The target was an FtsK gamma domain-containing protein from Anaerolineae: MNSTTNFEVTQDVRQKVIKFVIQNGFITNRQCRLLLGIGYGQAIALFRKLVESGELIREGKTSSVRYRLPIK

The starting binder was a nanobody (VHH): QVQLVESGGGLVQAGGSLRLSCAASGYTSSINIYGWFRQAPGKEREGVAAMIVRSGYTLYADSVKGRFTISRDKGKNTVYLQMDSLKPEDTATYYCAATNTGRLYRGANHWGQGTQVTVSS

A model of the two together, with the target as the first chain:
């Protein structure tokens, strides 16, 4: 899975990610790839959509980037 | 600081319905997730449903999808669990939970005392 061109964020995918976040507090790109069986670029595209929709916020820099719920 | 009080449990025949209520009081403005959990005798407590307060987004355990609905009355500071098409395996003590950390399952969650739901065959 090397292309992100037509990756779709389904309700099932969205639920799996959000459920992981509320269970663990956050999710990283690596955790997302393991959870969903997707590639790095696909995980970036998914997170971009979830951040743009206001469902997650991106925190940290470079190797410490993680995504969590907007608390405020 | 935060108090959660469940109500609405009881005895119901299989196929029936119940609506559980969870009244929240205290410092509720900081709560970002509400959830319902259940524990049957001899089993570990499991998550049933959750609602993210800010977005209204809802999540369900696979075993209850399509049968249970979590909802919230913002004006009454009350969270509900509508349970339809009940089965004997839904028999458990149901707990309301809330968190201000963004992590519902562990840590500093607030818990109610629980309400019993018994589904007879």
């Amino acid at each position: 899975m090397n292309s992100t061109t037509n990756f779709e964020v389904t309700q099932d995918v969205r639920q799996k990610v959000i459920k992981f976040v509320i269970q663990n507090g956050f999710i990283t790109n690596r955790q997302c790839r393991l959870l969903l069986g997707i590639g790095y670029g696909q995980a970036i595209a998914l997170f971009r959509k979830l951040v743009e929709s206001g469902e997650l916020i991106r925190e940290g820099k470079t190797s410490s980037v993680r995504y969590r719920l907007p608390i405020k | 600081q935060v108090q959660l009080v469940e109500s609405g449990g009881g005895l119901v025949q299989a196929g029936g319905s119940l609506r559980l209520s969870c009244a929240a009081s205290g410092y509720t403005s900081s709560i970002n997730i509400y959830g319902w959990f259940r524990q049957a005798p001899g089993k570990e407590r499991e998550g049933v449903a959750a609602m993210i307060v800010r977005s209204g987004y809802t999540l369900y355990a696979d075993s209850v999808k399509g049968r249970f609905t979590i909802s919230r009355d913002k004006g009454k500071n009350t969270v509900y669990l509508q349970m339809d098409s009940l089965k004997p395996e839904d028999t458990a003590t149901y707990y309301c939970a809330a968190t201000n950390t963004g992590r519902l399952y562990r840590g500093a969650n607030h818990w109610g005392q629980g309400t019993q739901v018994t589904v007879s065959s």

The site combined a helical stretch of the target, from Q11 to N24, with loop residues G25, G54, E55 and L69 to K72 (numbering is sequential along each chain, with no antibody scheme applied). The binder's I33, I52, Y57 and L59 lay against a greasy patch formed by the target's I18, I22 and L69. Its CDR3 loop met the end of the helix, and its R54 reached the target's tail. All structures and outcomes here were computed, and none was checked by experiment.

The first variant, R103P+Y105R, ranked far lower than the starting design. In the binder's CDR3, R103 had hydrogen-bonded to the backbone of target Q23 and rested on N24 and G25, while Y105 lay against Q23. The variant could not be placed reliably. Proline restricts the backbone and may have distorted the loop, but either swap could have been responsible.

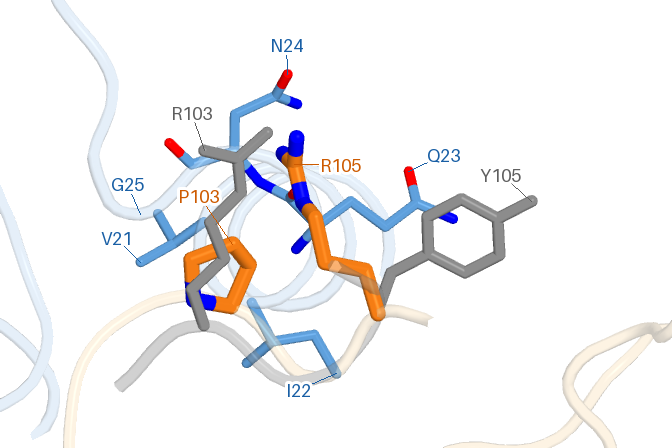
R103P+Y105R laid onto the earlier pose near target residues V21 to G25, with old side chains gray, new ones orange and target residues blue. These views use one predicted model apiece and draw its polar contacts as dashes; only those that persist from model to model count as bonds in the text.

A50L+Y105D was predicted to weaken binding greatly. The binder's A50, in CDR2, had only grazed target I22, and no dependable pose emerged after the swaps. Leucine may have needed more room than there was, while aspartate removed the ring that had covered target Q23.

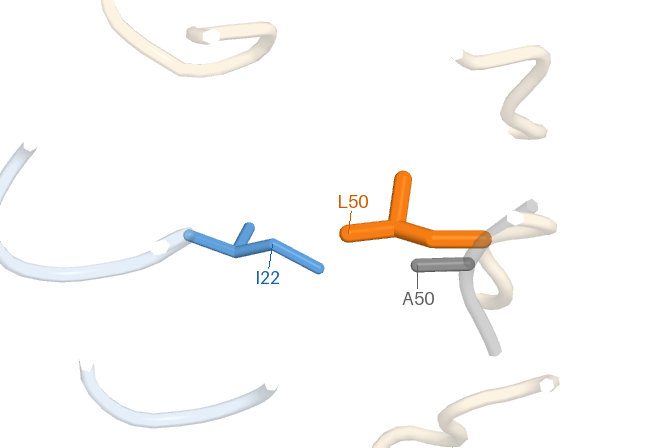
A50L beside target I22.

With L59S+L104S, the design was far less likely to bind, by the model. Binder L59 had nestled among target Q15, I18, K19 and I22, and L104 had formed a backbone-to-backbone hydrogen bond with I22. The binding mode became uncertain. Serine can make the same backbone bond, so the loss of hydrophobic bulk was a likelier explanation.

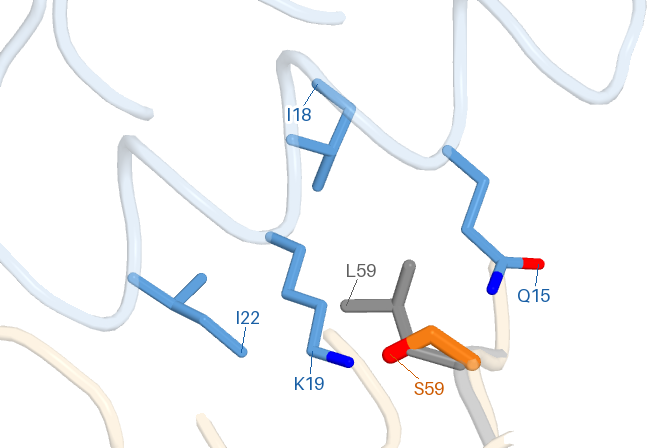
L59S laid onto the earlier pose, with target Q15, I18, K19 and I22.

I33F+R103L was predicted to destabilize the complex severely. The binder's I33, in CDR1, had spanned target I22 and L69, where a rigid ring might not fit. Leucine at 103 also lacked the side-chain donors that had bonded to the target's Q23 backbone. Without a trustworthy pose, both explanations remained tentative.

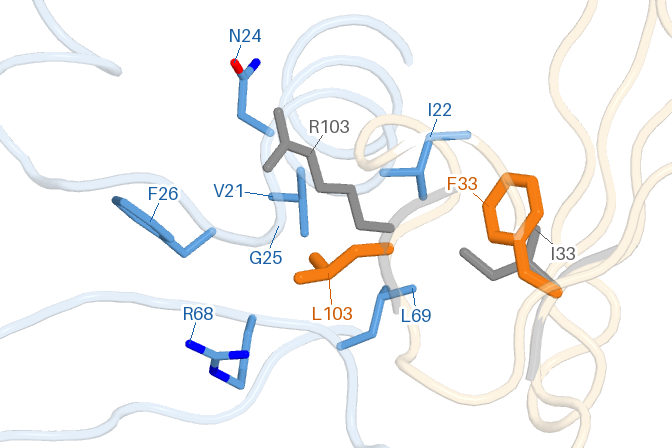
I33F+R103L laid onto the earlier pose, near target I22, N24, G25 and L69.

I52F+Y105F ranked far lower than the running best, still the starting design, and yielded no convincing pose. Binder I52 had leaned on target L69. Since the swap at 105 removed only a hydroxyl, crowding by F52 was a plausible cause, though it was not tested alone.

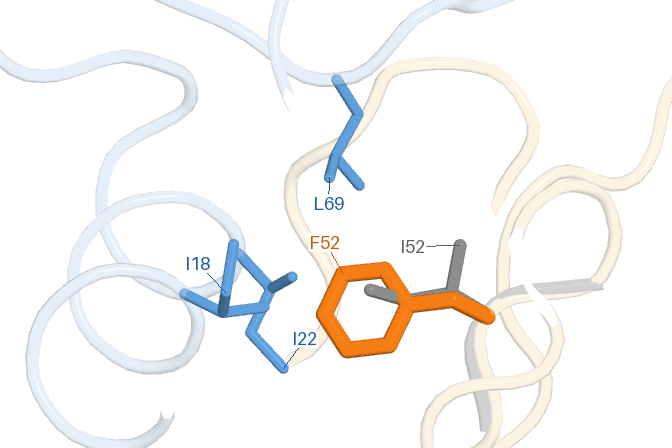
I52F laid onto the earlier pose, with target I18, I22 and L69.

G102F+Y105F was predicted to weaken binding. The binder's G102 had sat just within reach of target V21, I22, G25 and L69, and the variant's placement was unresolved. Glycine allows close approach and unusual backbone angles, which phenylalanine may have prevented, although Y105F could also have contributed.

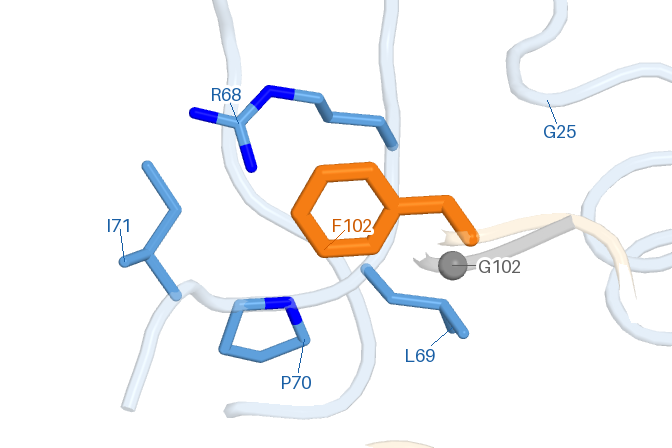
G102F near target G25 and R68 to I71.

The single swap N32F made the modelled interface deteriorate sharply. Binder N32, in CDR1, had merely brushed target I71. A ring beside an isoleucine might seem a good match, but no reliable pose resulted, and the slight original contact did not explain so large a loss.

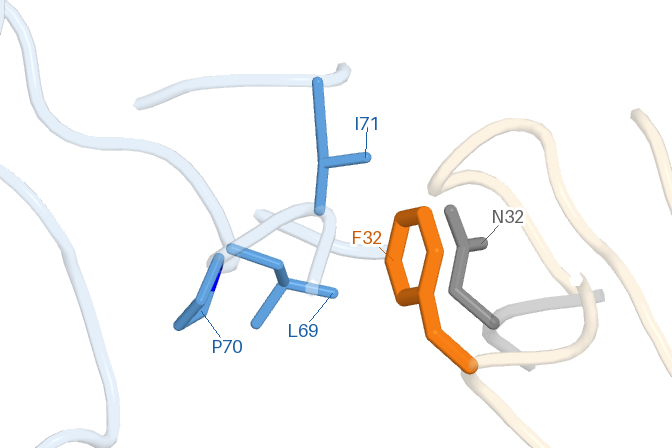
N32F beside target L69, P70 and I71.

A50I+G102D left the design much less likely to bind, by the model, and its orientation in doubt. Both swaps enlarged small binder residues at the edge of target I22. Crowding was a possible cause, as was the cost of bringing aspartate's charge close to a nonpolar surface.

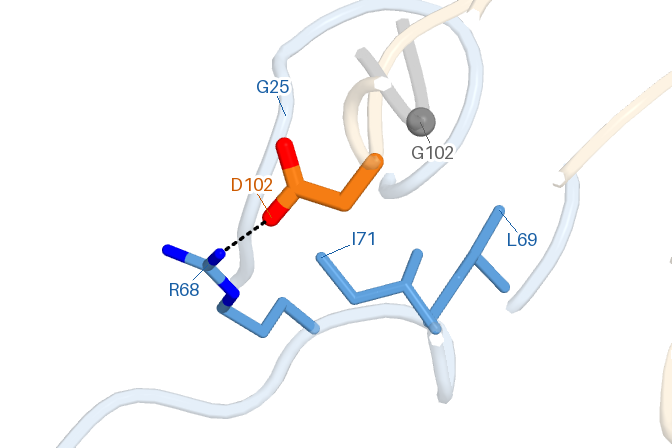
G102D near target G25, R68, L69 and I71.

I52V+Y57F ranked about level with the running best and was not kept. Binder V52 still rested on target L69. F57 gave up the tyrosine's hydrogen bond to the target's Q15 backbone but lay against R14, Q15 and I18, and binder R103 added packing on Q23. The hydroxyl therefore appeared dispensable in this combination.

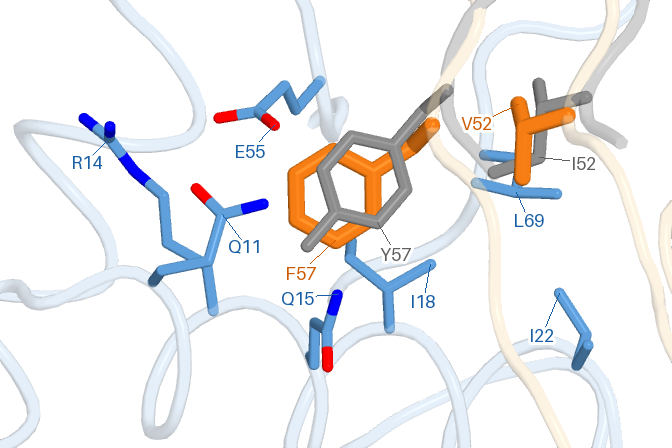
I52V+Y57F with target R14, Q15, I18 and L69.

L59A was predicted to destabilize the complex greatly, and no credible pose remained. Alanine could hardly cover the surface across target Q15, I18, K19 and I22 that leucine had occupied. As a lone swap, it suggested that the binder needed a substantial side chain here, and that L59S alone might have sunk the earlier serine pair.

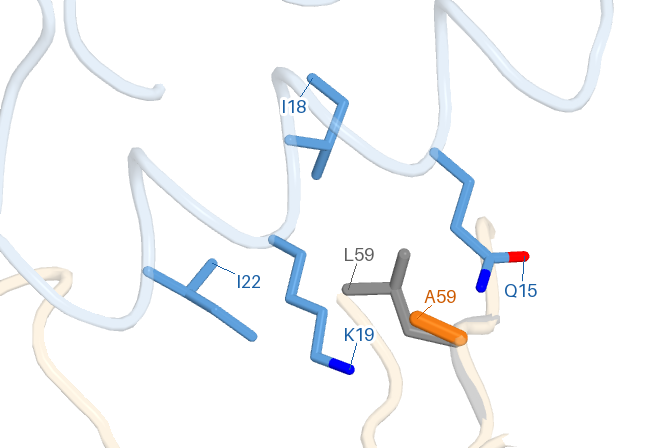
L59A laid onto the earlier pose, with target Q15, I18, K19 and I22.

With Y57L+L104F, the modelled interface improved, and this variant became the running best. Binder F104 kept the backbone bond to target I22 and now also packed against that residue. L57 lay on target Q15 and I18, without the tyrosine's hydrogen bond or its contact with R14.

Neighboring binder residues adjusted too. I52 reached target I18 and I22, and R54 bonded to the backbone of target G54, while L59 lost I18 and R103 lost its Q23 bond and N24 packing. Fuller burial of I22 may have outweighed the losses, but neither swap could be credited separately.

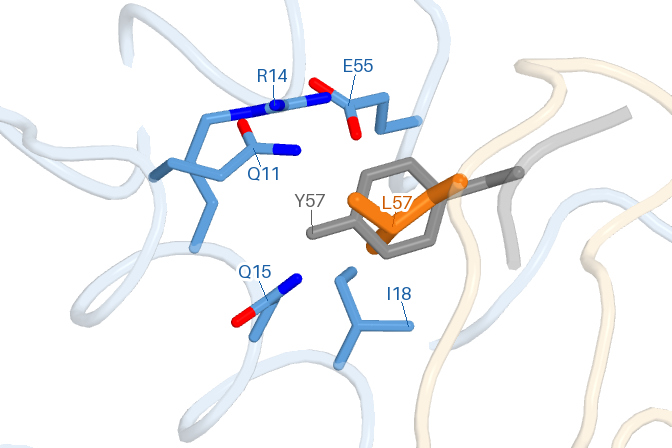
Y57L with target Q11, R14, Q15, I18 and E55.

R54Y+N100Y ranked far below the new running best. Binder Y54 stayed on target P70 but lacked the arginine's bond to the G54 backbone, and Y100, like the asparagine before it, hardly met target I71. Target I18 exchanged its contact with binder I52 for one with L59. The rings apparently added bulk without useful new packing, though these modest shifts did not fully explain the drop.

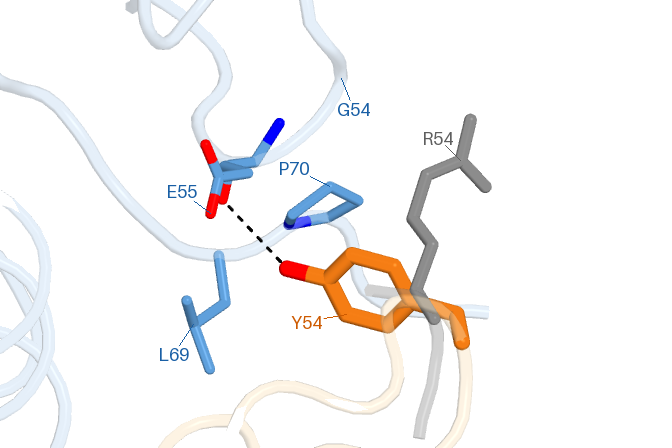
R54Y with target G54, E55, L69 and P70.

N32Q left predicted binding essentially unchanged and was not carried forward. The longer amide reached the backbone of target P70 with a hydrogen bond, and binder R106 gained bonds to N24 and the Q23 backbone. Such bonds may have offered little net benefit because exposed polar groups already bond to water.

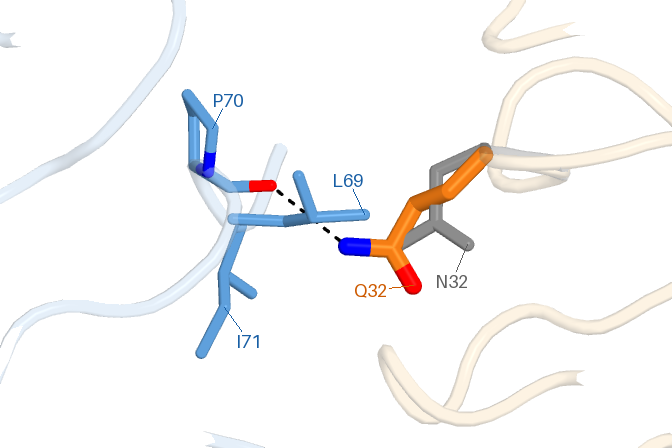
N32Q beside target L69, P70 and I71.

I33V+L59D was predicted to weaken binding substantially. Binder D59 formed a salt bridge with target K19 but left Q15, and the shorter V33 only skimmed I22 and L69. Binder N32 gained a bond to the P70 backbone, yet CDR3 loosened: R103 lost a bond to the N24 backbone, F104 its packing on I22, and Y105 its packing on K19. The charge pair seemingly could not repay the lost hydrophobic fit.

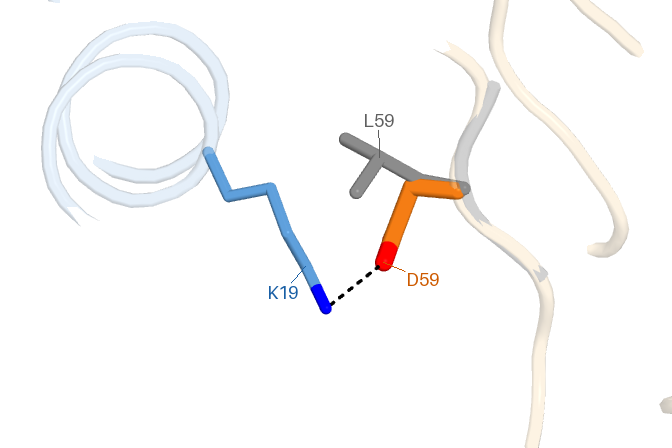
L59D beside target K19, with the old binder laid onto the new pose.

R54S made the design less likely to bind, by the model. Serine was too short to keep the bond to the target's G54 backbone and scarcely reached P70. This suggested that the arginine's length, its polar tip, or both were useful at this binder position.

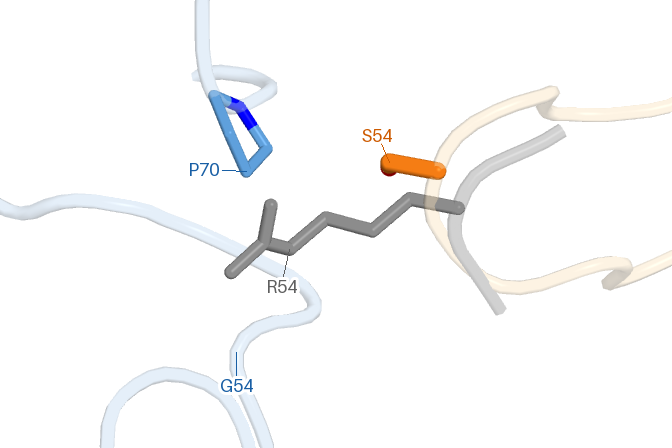
R54S with target G54 and P70.

L57R was predicted to stabilize the complex, and it became the running best. The binder's arginine still packed on target I18, now also lay against E55 and formed a salt bridge with it, and hydrogen-bonded to Q11. Its nonpolar stem and charged tip seemed to suit this boundary between greasy and polar surface, despite the like charge of target R14 nearby.

Elsewhere, binder R103 and R106 gained contacts with target N24, while I52 withdrew from I18 and I22. Binder R54 lost its bond to target G54, so that bond was evidently not essential.

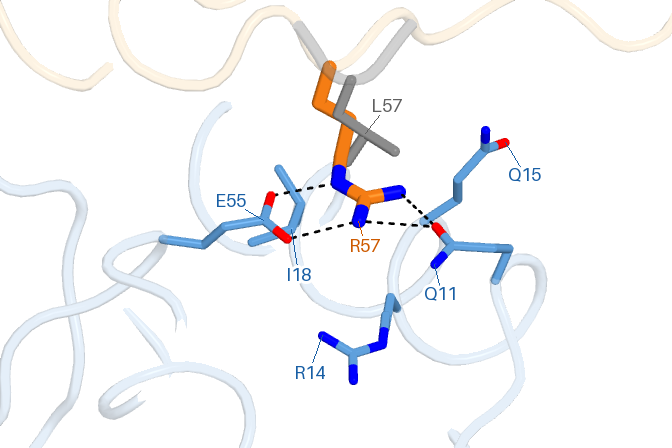
L57R with target Q11, R14, Q15, I18 and E55.

S55Q ranked lower than the running best. Binder Q55 lay against target E55, as the serine had, but binder R57 lost its packing on that glutamate. The longer side chain may have competed with the arginine for space.

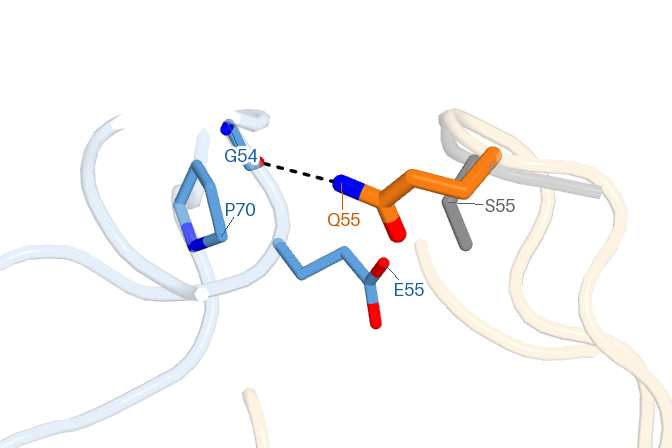
S55Q with target G54, E55 and P70.

The best design overall carried Y57R+L104F relative to the start, with position 57 changed by way of leucine. It ranked far higher than the starting design, although its predicted interface was only moderately confident.

The final sequence was: QVQLVESGGGLVQAGGSLRLSCAASGYTSSINIYGWFRQAPGKEREGVAAMIVRSGRTLYADSVKGRFTISRDKGKNTVYLQMDSLKPEDTATYYCAATNTGRFYRGANHWGQGTQVTVSS

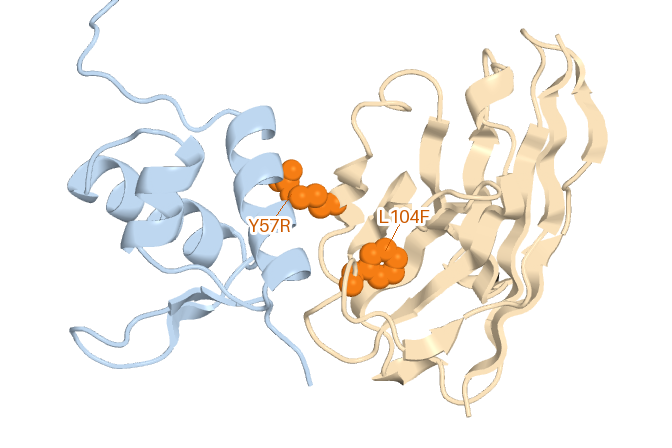
The final complex, with the target pale blue, the binder pale orange and the side chains that differ from the start as orange spheres.

Taken together, the predictions favored a close hydrophobic fit around target I22 and L69. That meant leucine at binder position 59, medium-sized aliphatic residues at 33 and 52, and phenylalanine at 104 with its backbone bond to I22, though F104 was never tested alone. At the polar edge, they favored arginine at 57 to span target I18, Q11 and E55, a small neighbor at 55, and a long arginine at 54 against P70. Binder R103, Y105 and R106 covered the end of the helix, but their individual importance remained unresolved.

The predictions argued against shrinking L59 or R54, placing phenylalanine at 32, or lengthening S55. Less certainly, because the evidence came from paired swaps, they also disfavored enlarging A50 or G102, putting rings at 33 or 52, and trading hydrophobic packing for a salt bridge at 59.